# Nanobody substitutions against an actinomycete ABM domain-containing protein

Target, an ABM domain-containing protein from Actinomycetes: MDNHYVVIIPIEIDDESEDAYLAMWQDGAELMAAQPGFVRASMFRTVVPGSRFTLVTVAEWETAGHWAEAMNVCPMLAQRTAVVHASGYEAIRTVLPRSEKGGTRTAG

Starting nanobody (VHH): EVQLVESGGGVVQPGGSLRLSCAASGFTFINYLMEWVRQAPGKGPEWVSSISQLGSATLYADSVKGRFTISRDNSKNTLYLQMNSLRPEDTALYYCARGVFNPRSPGRVTYDYSSQGTLVTVSS

The site combines a target helix bearing Ala23, Met24, Asp27 and Leu31 with a stretch from Met71 to Arg80 that runs from another helix into a loop. At the start, binder residues 52–56 gather around target Asp27, binder Glu35, Trp47, Val109 and Tyr111 meet target Arg80, and binder Asn31, Tyr32 and Phe101 lie along target residues 71–77.

Numbering is sequential along each chain and follows no antibody scheme. None of these binders was made or assayed; all structures and binding effects are computed. Each mutant is built on the template, meaning the best design so far, and all substitutions are in the binder.

## 1. Leu54→Ile

What happens when Leu54 becomes its isomer, isoleucine?

Result: The mutant is expected to be a much weaker binder. Leu54 rests against target Asp27 and hydrogen-bonds to it through the backbone, whereas the mutant has no reliable placement. Isoleucine branches closer to the backbone, which may distort this turn.

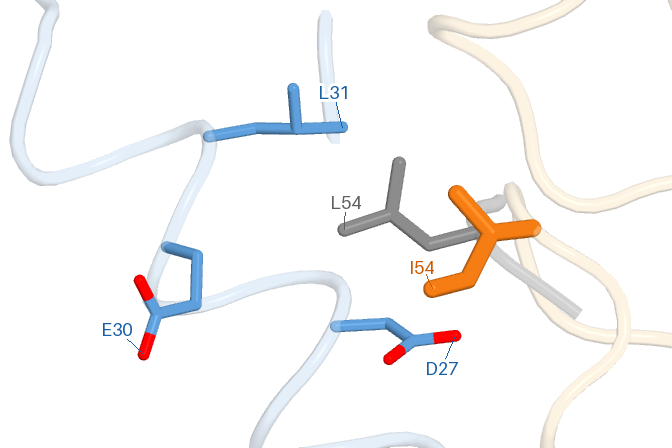
Leu54→Ile near target Asp27, Glu30 and Leu31, with the old side chain gray, the new one orange and target residues blue. Each close-up shows one of several predicted models, with close polar atoms joined by dashes; the text goes by what most predictions agree on, which may be fewer bonds.

## 2. Ser50→Gly/Tyr111→Val

How do two smaller side chains fare near target Arg80?

Result: The pair is predicted to weaken binding. Ser50 only grazes target Arg80, while Tyr111 hydrogen-bonds to it, and neither replacement keeps a consistent contact. Binder Val109 gains target Leu77. The lost hydrogen bond is a plausible cause, though the two substitutions are not separated.

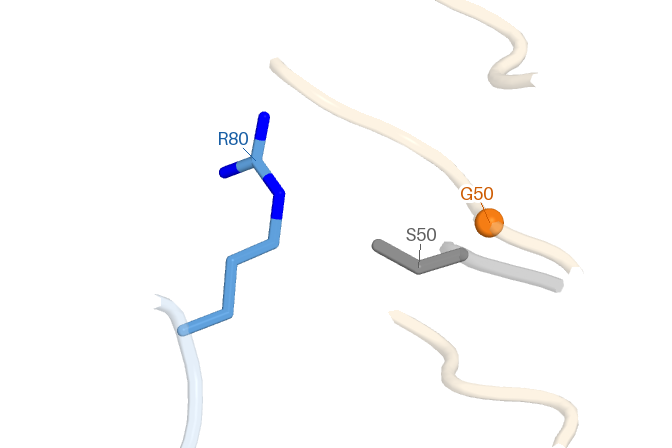
Ser50→Gly beside target Arg80.

## 3. Asn31→Trp

What does a large aromatic ring do at position 31?

Result: The modelled interaction gets weaker. Asn31 touches target Val73 and Cys74 and hydrogen-bonds to the Val73 backbone. Tryptophan keeps only the packing against Val73, suggesting that bulk cannot replace a well-placed amide.

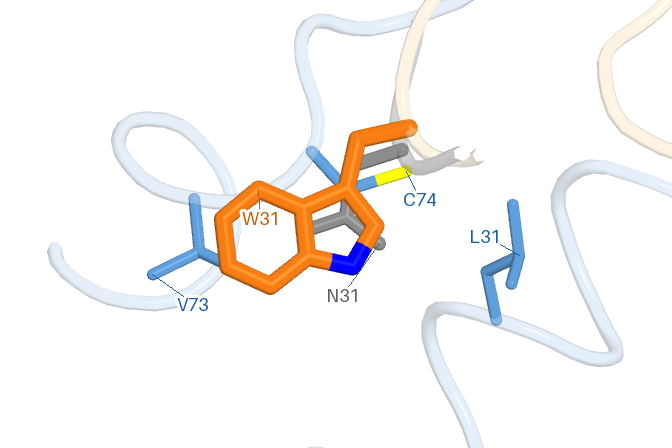
Asn31→Trp with target Leu31, Val73 and Cys74.

## 4. Pro106→Leu

Does exchanging this loop proline for leucine matter?

Result: The substitution is predicted to be harmless, with no real gain, and is not kept. Proline brushes target Val83 and Val84, and leucine adds only a similarly faint contact with target His85.

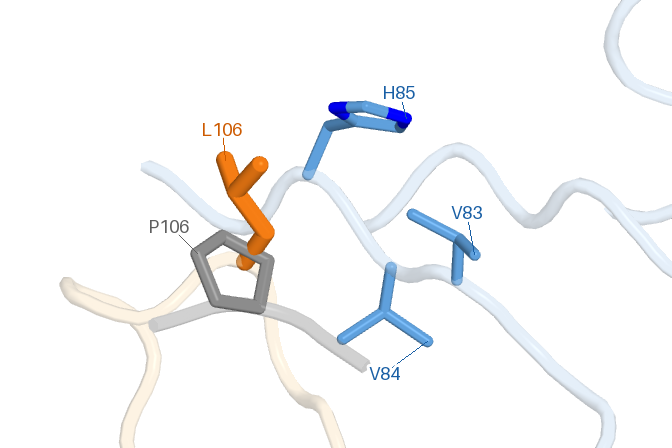
Pro106→Leu with target Val83, Val84 and His85.

## 5. Ser56→His/Ala57→Leu

What follows from enlarging two neighbors that face the target helix?

Result: The pair is computed to be strongly unfavorable. His56 retains the hydrogen bonds to target Asp27, and Leu57 reaches target Ala20 as well as Ala23 and Met24. However, the binder shifts: its Ile30 meets target Leu31 and its Ser52 leaves target Met24. The added bulk may keep the loop from seating properly.

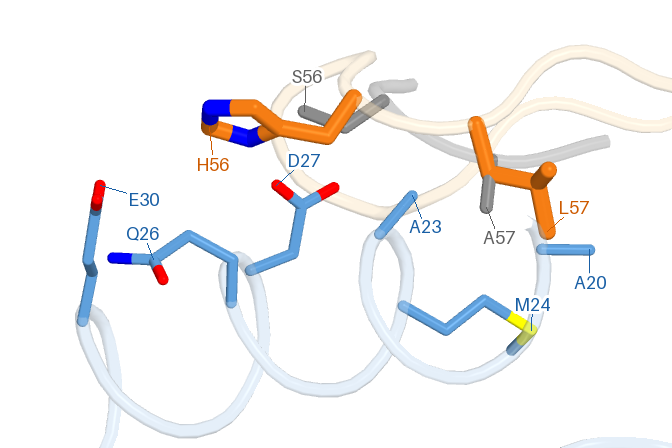
Ser56→His/Ala57→Leu with target Ala20, Ala23, Met24 and Asp27.

## 6. Tyr32→Thr

Can threonine stand in for Tyr32?

Result: Predicted binding hardly changes, and the template stays. The ring's contact with target Pro75 disappears. Binder Phe101 trades target Met76 for Trp67, and binder Val109 picks up target Leu77, perhaps offsetting the loss.

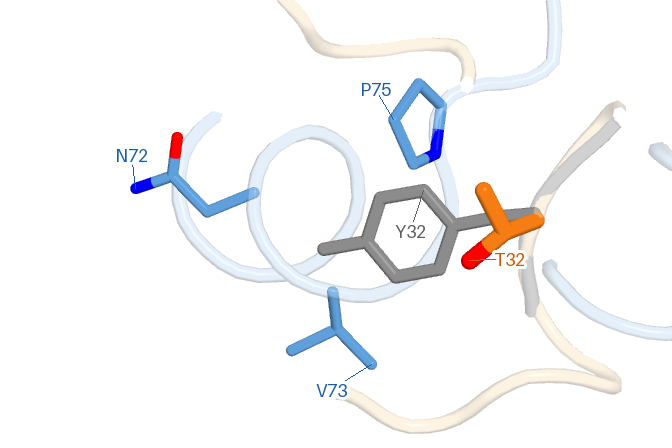
Tyr32→Thr with target Asn72, Val73 and Pro75.

## 7. Pro106→Gly

What if rigid Pro106 becomes flexible glycine?

Result: The substitution is computed to be neutral and is not adopted. Glancing contacts with target Val83 and Val84 dwindle to Val84 alone, so there seems to be little packing to lose.

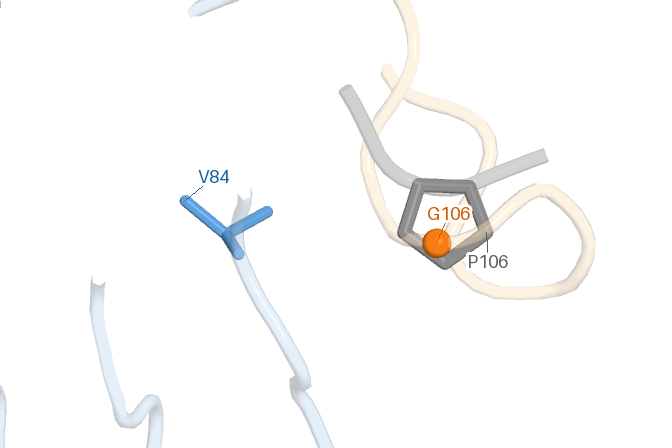
Pro106→Gly beside target Val84.

## 8. Asn31→Asp/Gln53→Ser

How does the binder respond when two amides become an acid and a short alcohol?

Result: The modelled interaction gets far weaker. In the template, Asn31 hydrogen-bonds to the backbone of target Val73 and Gln53 leans on target Leu31; the mutant cannot be placed with confidence. Aspartate lacks the amide's hydrogen-bond donor and serine has less reach, so either or both could be responsible.

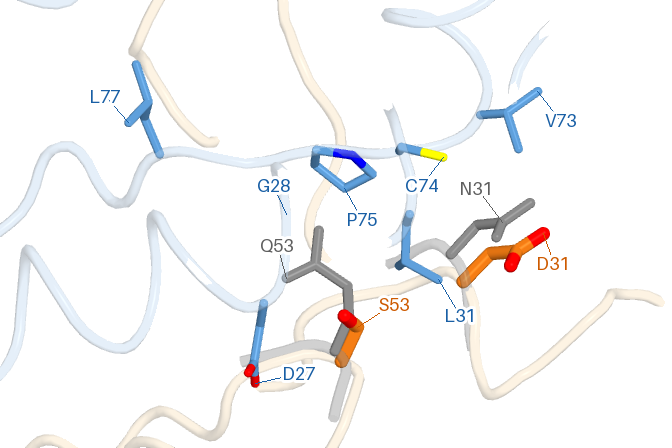
Asn31→Asp/Gln53→Ser with target Asp27, Leu31, Val73 and Cys74.

## 9. Ser52→Asn/Leu54→Arg

What do an amide and a positive charge do beside target Asp27?

Result: Together they are predicted to be very harmful. Ser52 and the Leu54 backbone both hydrogen-bond to target Asp27 in the template, but no dependable binding arrangement emerges for the mutant. Disturbing this close-fitting turn may cost more than any charge attraction returns.

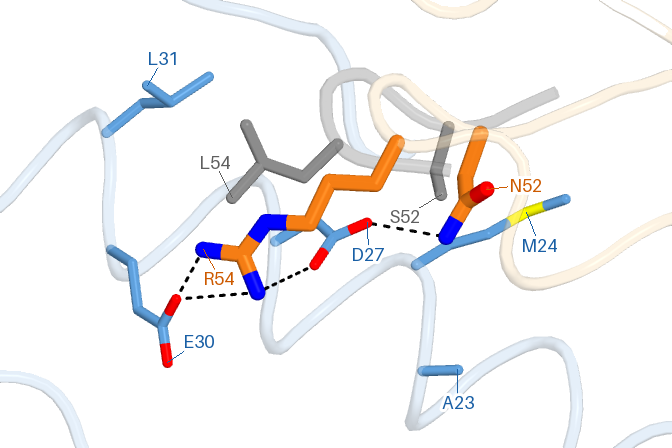
Ser52→Asn/Leu54→Arg with target Met24, Asp27, Glu30 and Leu31.

## 10. Gln53→Asn/Tyr111→Gln

What comes of shortening Gln53 while placing glutamine at 111?

Result: This mutant is expected to be a weaker binder. Asn53 keeps target Leu31 and adds Asp27, but Gln111 only skims target Arg80, without tyrosine's hydrogen bond. Binder Asn31 also loses target Cys74. The missing bond echoes mutant 2, although neither mutant isolates it.

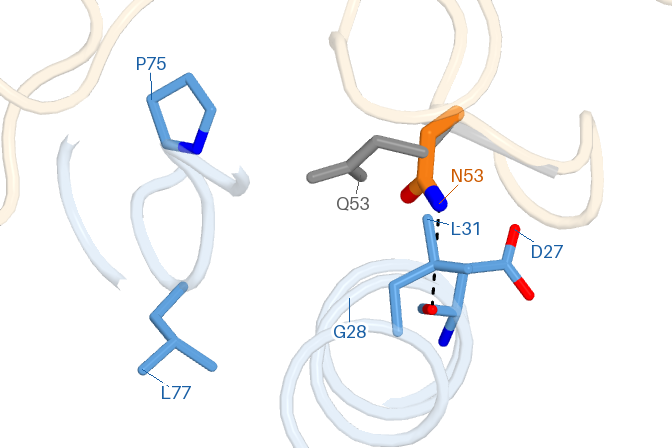
Gln53→Asn with target Asp27, Gly28, Leu31, Pro75 and Leu77.

## 11. Phe101→Trp

Does a bigger ring at 101 make a difference?

Result: The modelled interaction stays about level, so phenylalanine remains. Phe101 sits against target Met71, Met76 and Leu77 and shares a backbone hydrogen bond with Met76. Tryptophan retains only Met71, and the contacts do not explain why this costs so little.

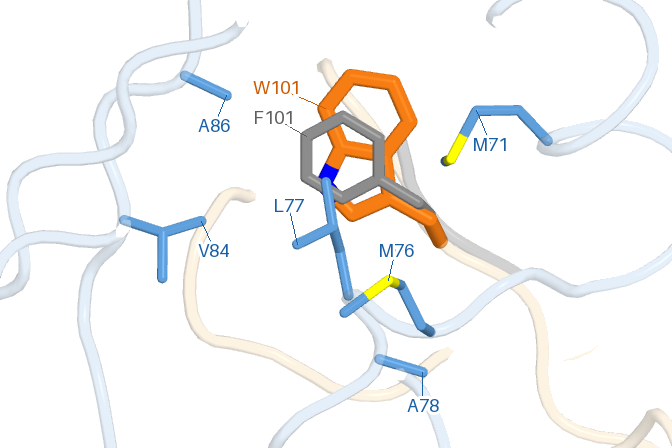
Phe101→Trp with target Met71, Met76, Leu77 and Ala78.

## 12. Val109→Ile/Tyr111→Glu

How do isoleucine and an acid fare around target Arg80?

Result: The pair is predicted to be harmless but no improvement, and is set aside. Glu111 replaces the hydrogen bond to target Arg80 with a salt bridge. Residue 109 moves from that arginine to target Ala78 and Gln79, while binder Phe101 loses its packing with target Met76. Keeping a polar partner for the arginine may distinguish this mutant from mutants 2 and 10.

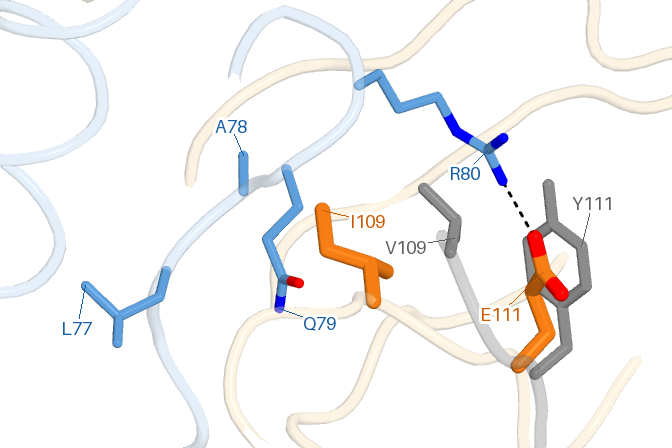
Val109→Ile/Tyr111→Glu with target Leu77, Ala78, Gln79 and Arg80.

## 13. Leu54→Val

What does the smaller valine do at 54?

Result: It is predicted to weaken binding sharply. Leucine's packing and backbone bond with target Asp27 give way to an uncertain placement of the binder. Valine and isoleucine both branch at the beta carbon, supporting the inference that this shape suits the turn poorly.

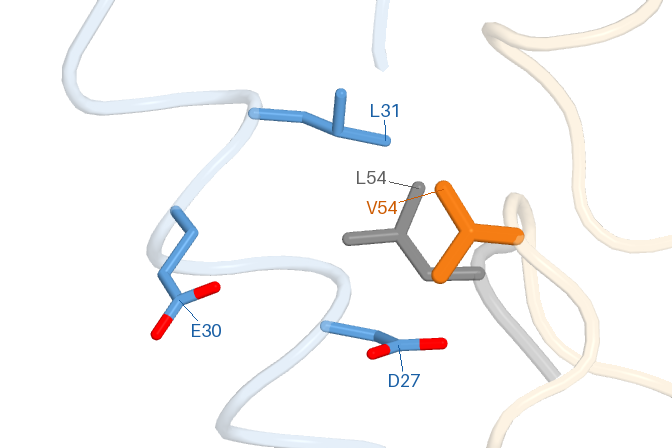
Leu54→Val with target Asp27, Glu30 and Leu31.

## 14. Asn31→Lys

How does a long, positive side chain compare with Asn31?

Result: Lysine is computed to be unfavorable. Like tryptophan, it still touches target Val73 but gives up the bond to its backbone and the contact with target Cys74. Lysine can donate hydrogen bonds, so its length may be the difficulty.

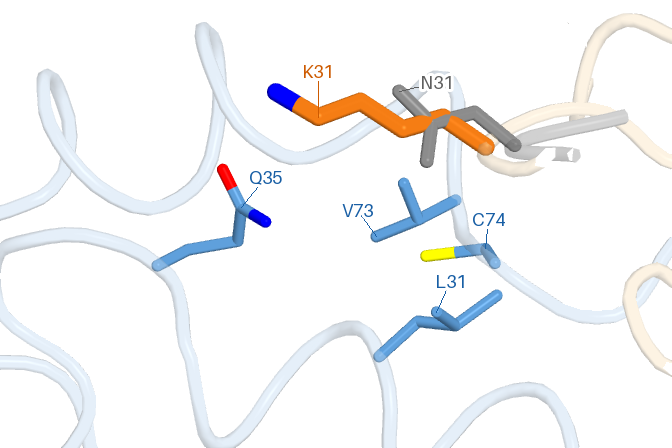
Asn31→Lys with target Leu31, Gln35, Val73 and Cys74.

## 15. Ala57→Gly/Gly99→Gln

What happens when position 57 loses its side chain and position 99 gains one?

Result: The pair is predicted to strengthen binding, and this mutant becomes the template. Ala57 rests on target Ala23 and Met24, whereas Gly57 only grazes that helix. Position 99 exchanges a faint contact with target Leu77 for faint ones with Met76 and Ala78. Binder Phe101 gains target Trp67, and binder Asn31 loses target Cys74. A subtle reseating is possible, but neither substitution can be credited alone.

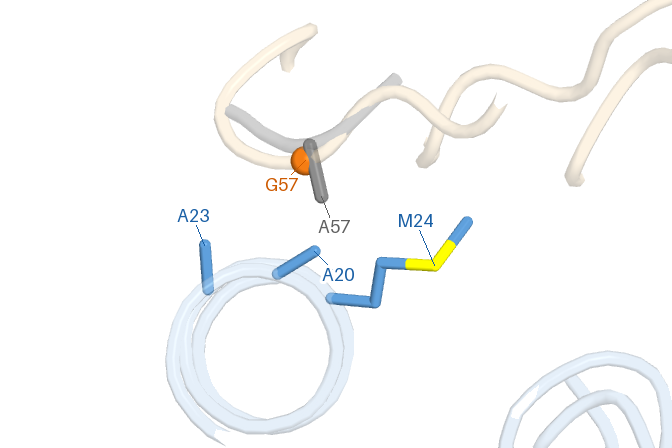
Ala57→Gly with target Ala20, Ala23 and Met24.

## 16. Leu33→Asn

With Gly57 and Gln99 in place, what does a polar residue do at 33?

Result: The mutant is expected to be a stronger binder and takes over as the template. Leu33 presses against target Met24, while Asn33 lightly touches target Met24, Pro75 and Gln79. The gains lie elsewhere: binder Asn31 recovers target Cys74 and its bond to the Val73 backbone, and binder Gln53 hydrogen-bonds to the backbone of target Pro75. Asparagine may let the target loop settle closer to these partners.

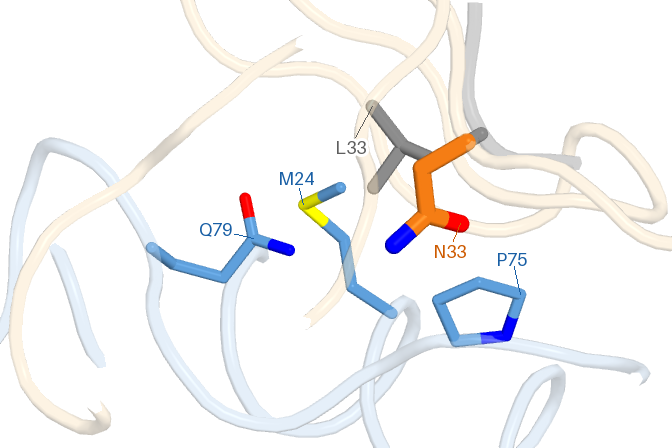
Leu33→Asn with target Met24, Pro75 and Gln79.

## 17. Pro106→Met

How does methionine at 106 affect the template that now includes Asn33?

Result: The modelled interaction gets much weaker, and proline stays. Pro106 skims target Leu77, Ala78 and Val84, and methionine only Val84. Elsewhere, binder Gln99 loses a hydrogen bond to target Gln79, binder Val100 leaves target Pro75, and binder Phe101 leaves target Trp67. Leucine and glycine are tolerated in the starting design, so the cause may be methionine itself or a greater reliance on proline in this template.

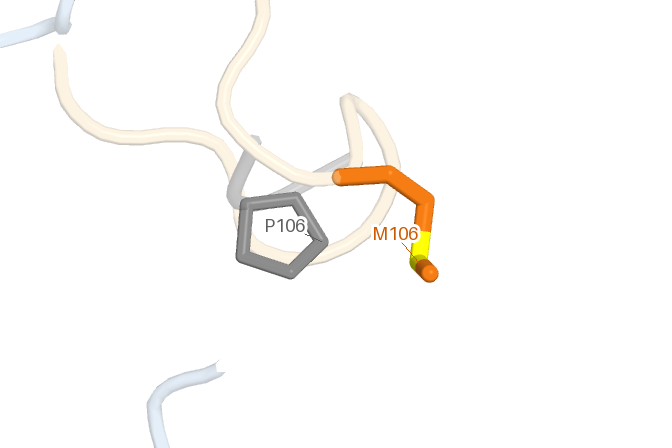
Pro106→Met, with the old binder overlaid on the new pose and no target residue near enough to draw.

## 18. Tyr32→Phe

Does removing the hydroxyl of Tyr32 matter?

Result: Binding is predicted to stay about the same, and the template keeps tyrosine. Both rings lie against target Pro75, although binder Phe101 loses its own contact with that proline. The hydroxyl appears dispensable.

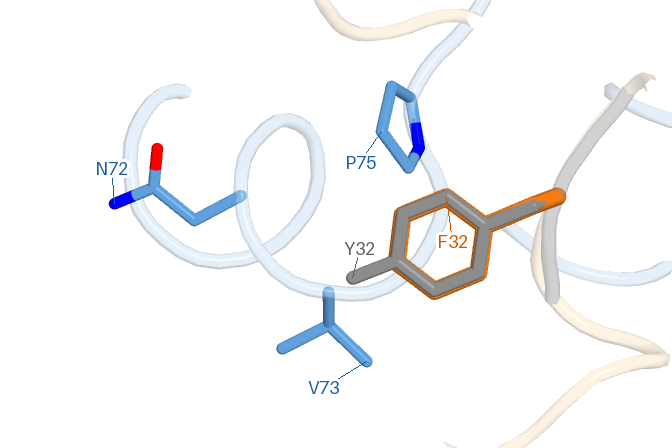
Tyr32→Phe with target Asn72, Val73 and Pro75.

## What this target wants from a binder

The best design is mutant 16, carrying Leu33→Asn/Ala57→Gly/Gly99→Gln. It is expected to be a much stronger binder than the starting nanobody, and its interface is modelled with confidence.

Final sequence: EVQLVESGGGVVQPGGSLRLSCAASGFTFINYNMEWVRQAPGKGPEWVSSISQLGSGTLYADSVKGRFTISRDNSKNTLYLQMNSLRPEDTALYYCARQVFNPRSPGRVTYDYSSQGTLVTVSS

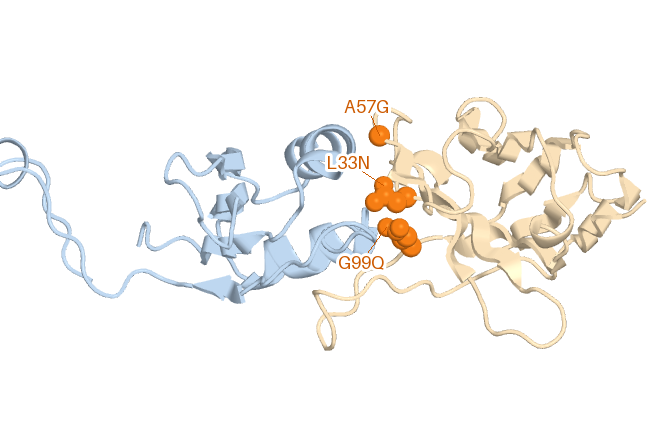
The whole final complex, with the target pale blue, the binder pale orange and side chains that differ from the start as orange spheres.

The predictions favor a compact binder turn around target Asp27, with hydrogen bonds from Ser52, Ser56 and the backbone of residues 54–56. Leucine is preferred at 54, and glycine at 57 is favorable when paired with Gln99, which bonds to target Gln79 in the final design.

Along target residues 73–75, they favor amides: binder Asn31 and Gln53 bond to the target backbone, with Asn33 nearby. Binder Phe101 supplies an aromatic ring for the nonpolar patch of target Trp67, Met71, Pro75 and Leu77, though tryptophan is tolerated. Target Arg80 takes a salt bridge from binder Glu35 and packing from binder Trp47 and Val109. Binder Leu59 spans the target's helix and loop, and binder Lys65 pairs with target Glu16. Binder position 32 is permissive.

The predictions argue against beta-branched residues at binder position 54, tryptophan or lysine at 31, and methionine at 106 in the final design. On the less direct evidence of paired substitutions, they also disfavor added bulk at 52/54 or 56/57, Asp31 combined with Ser53, and residues at 111 that give up the starting design's polar link to target Arg80.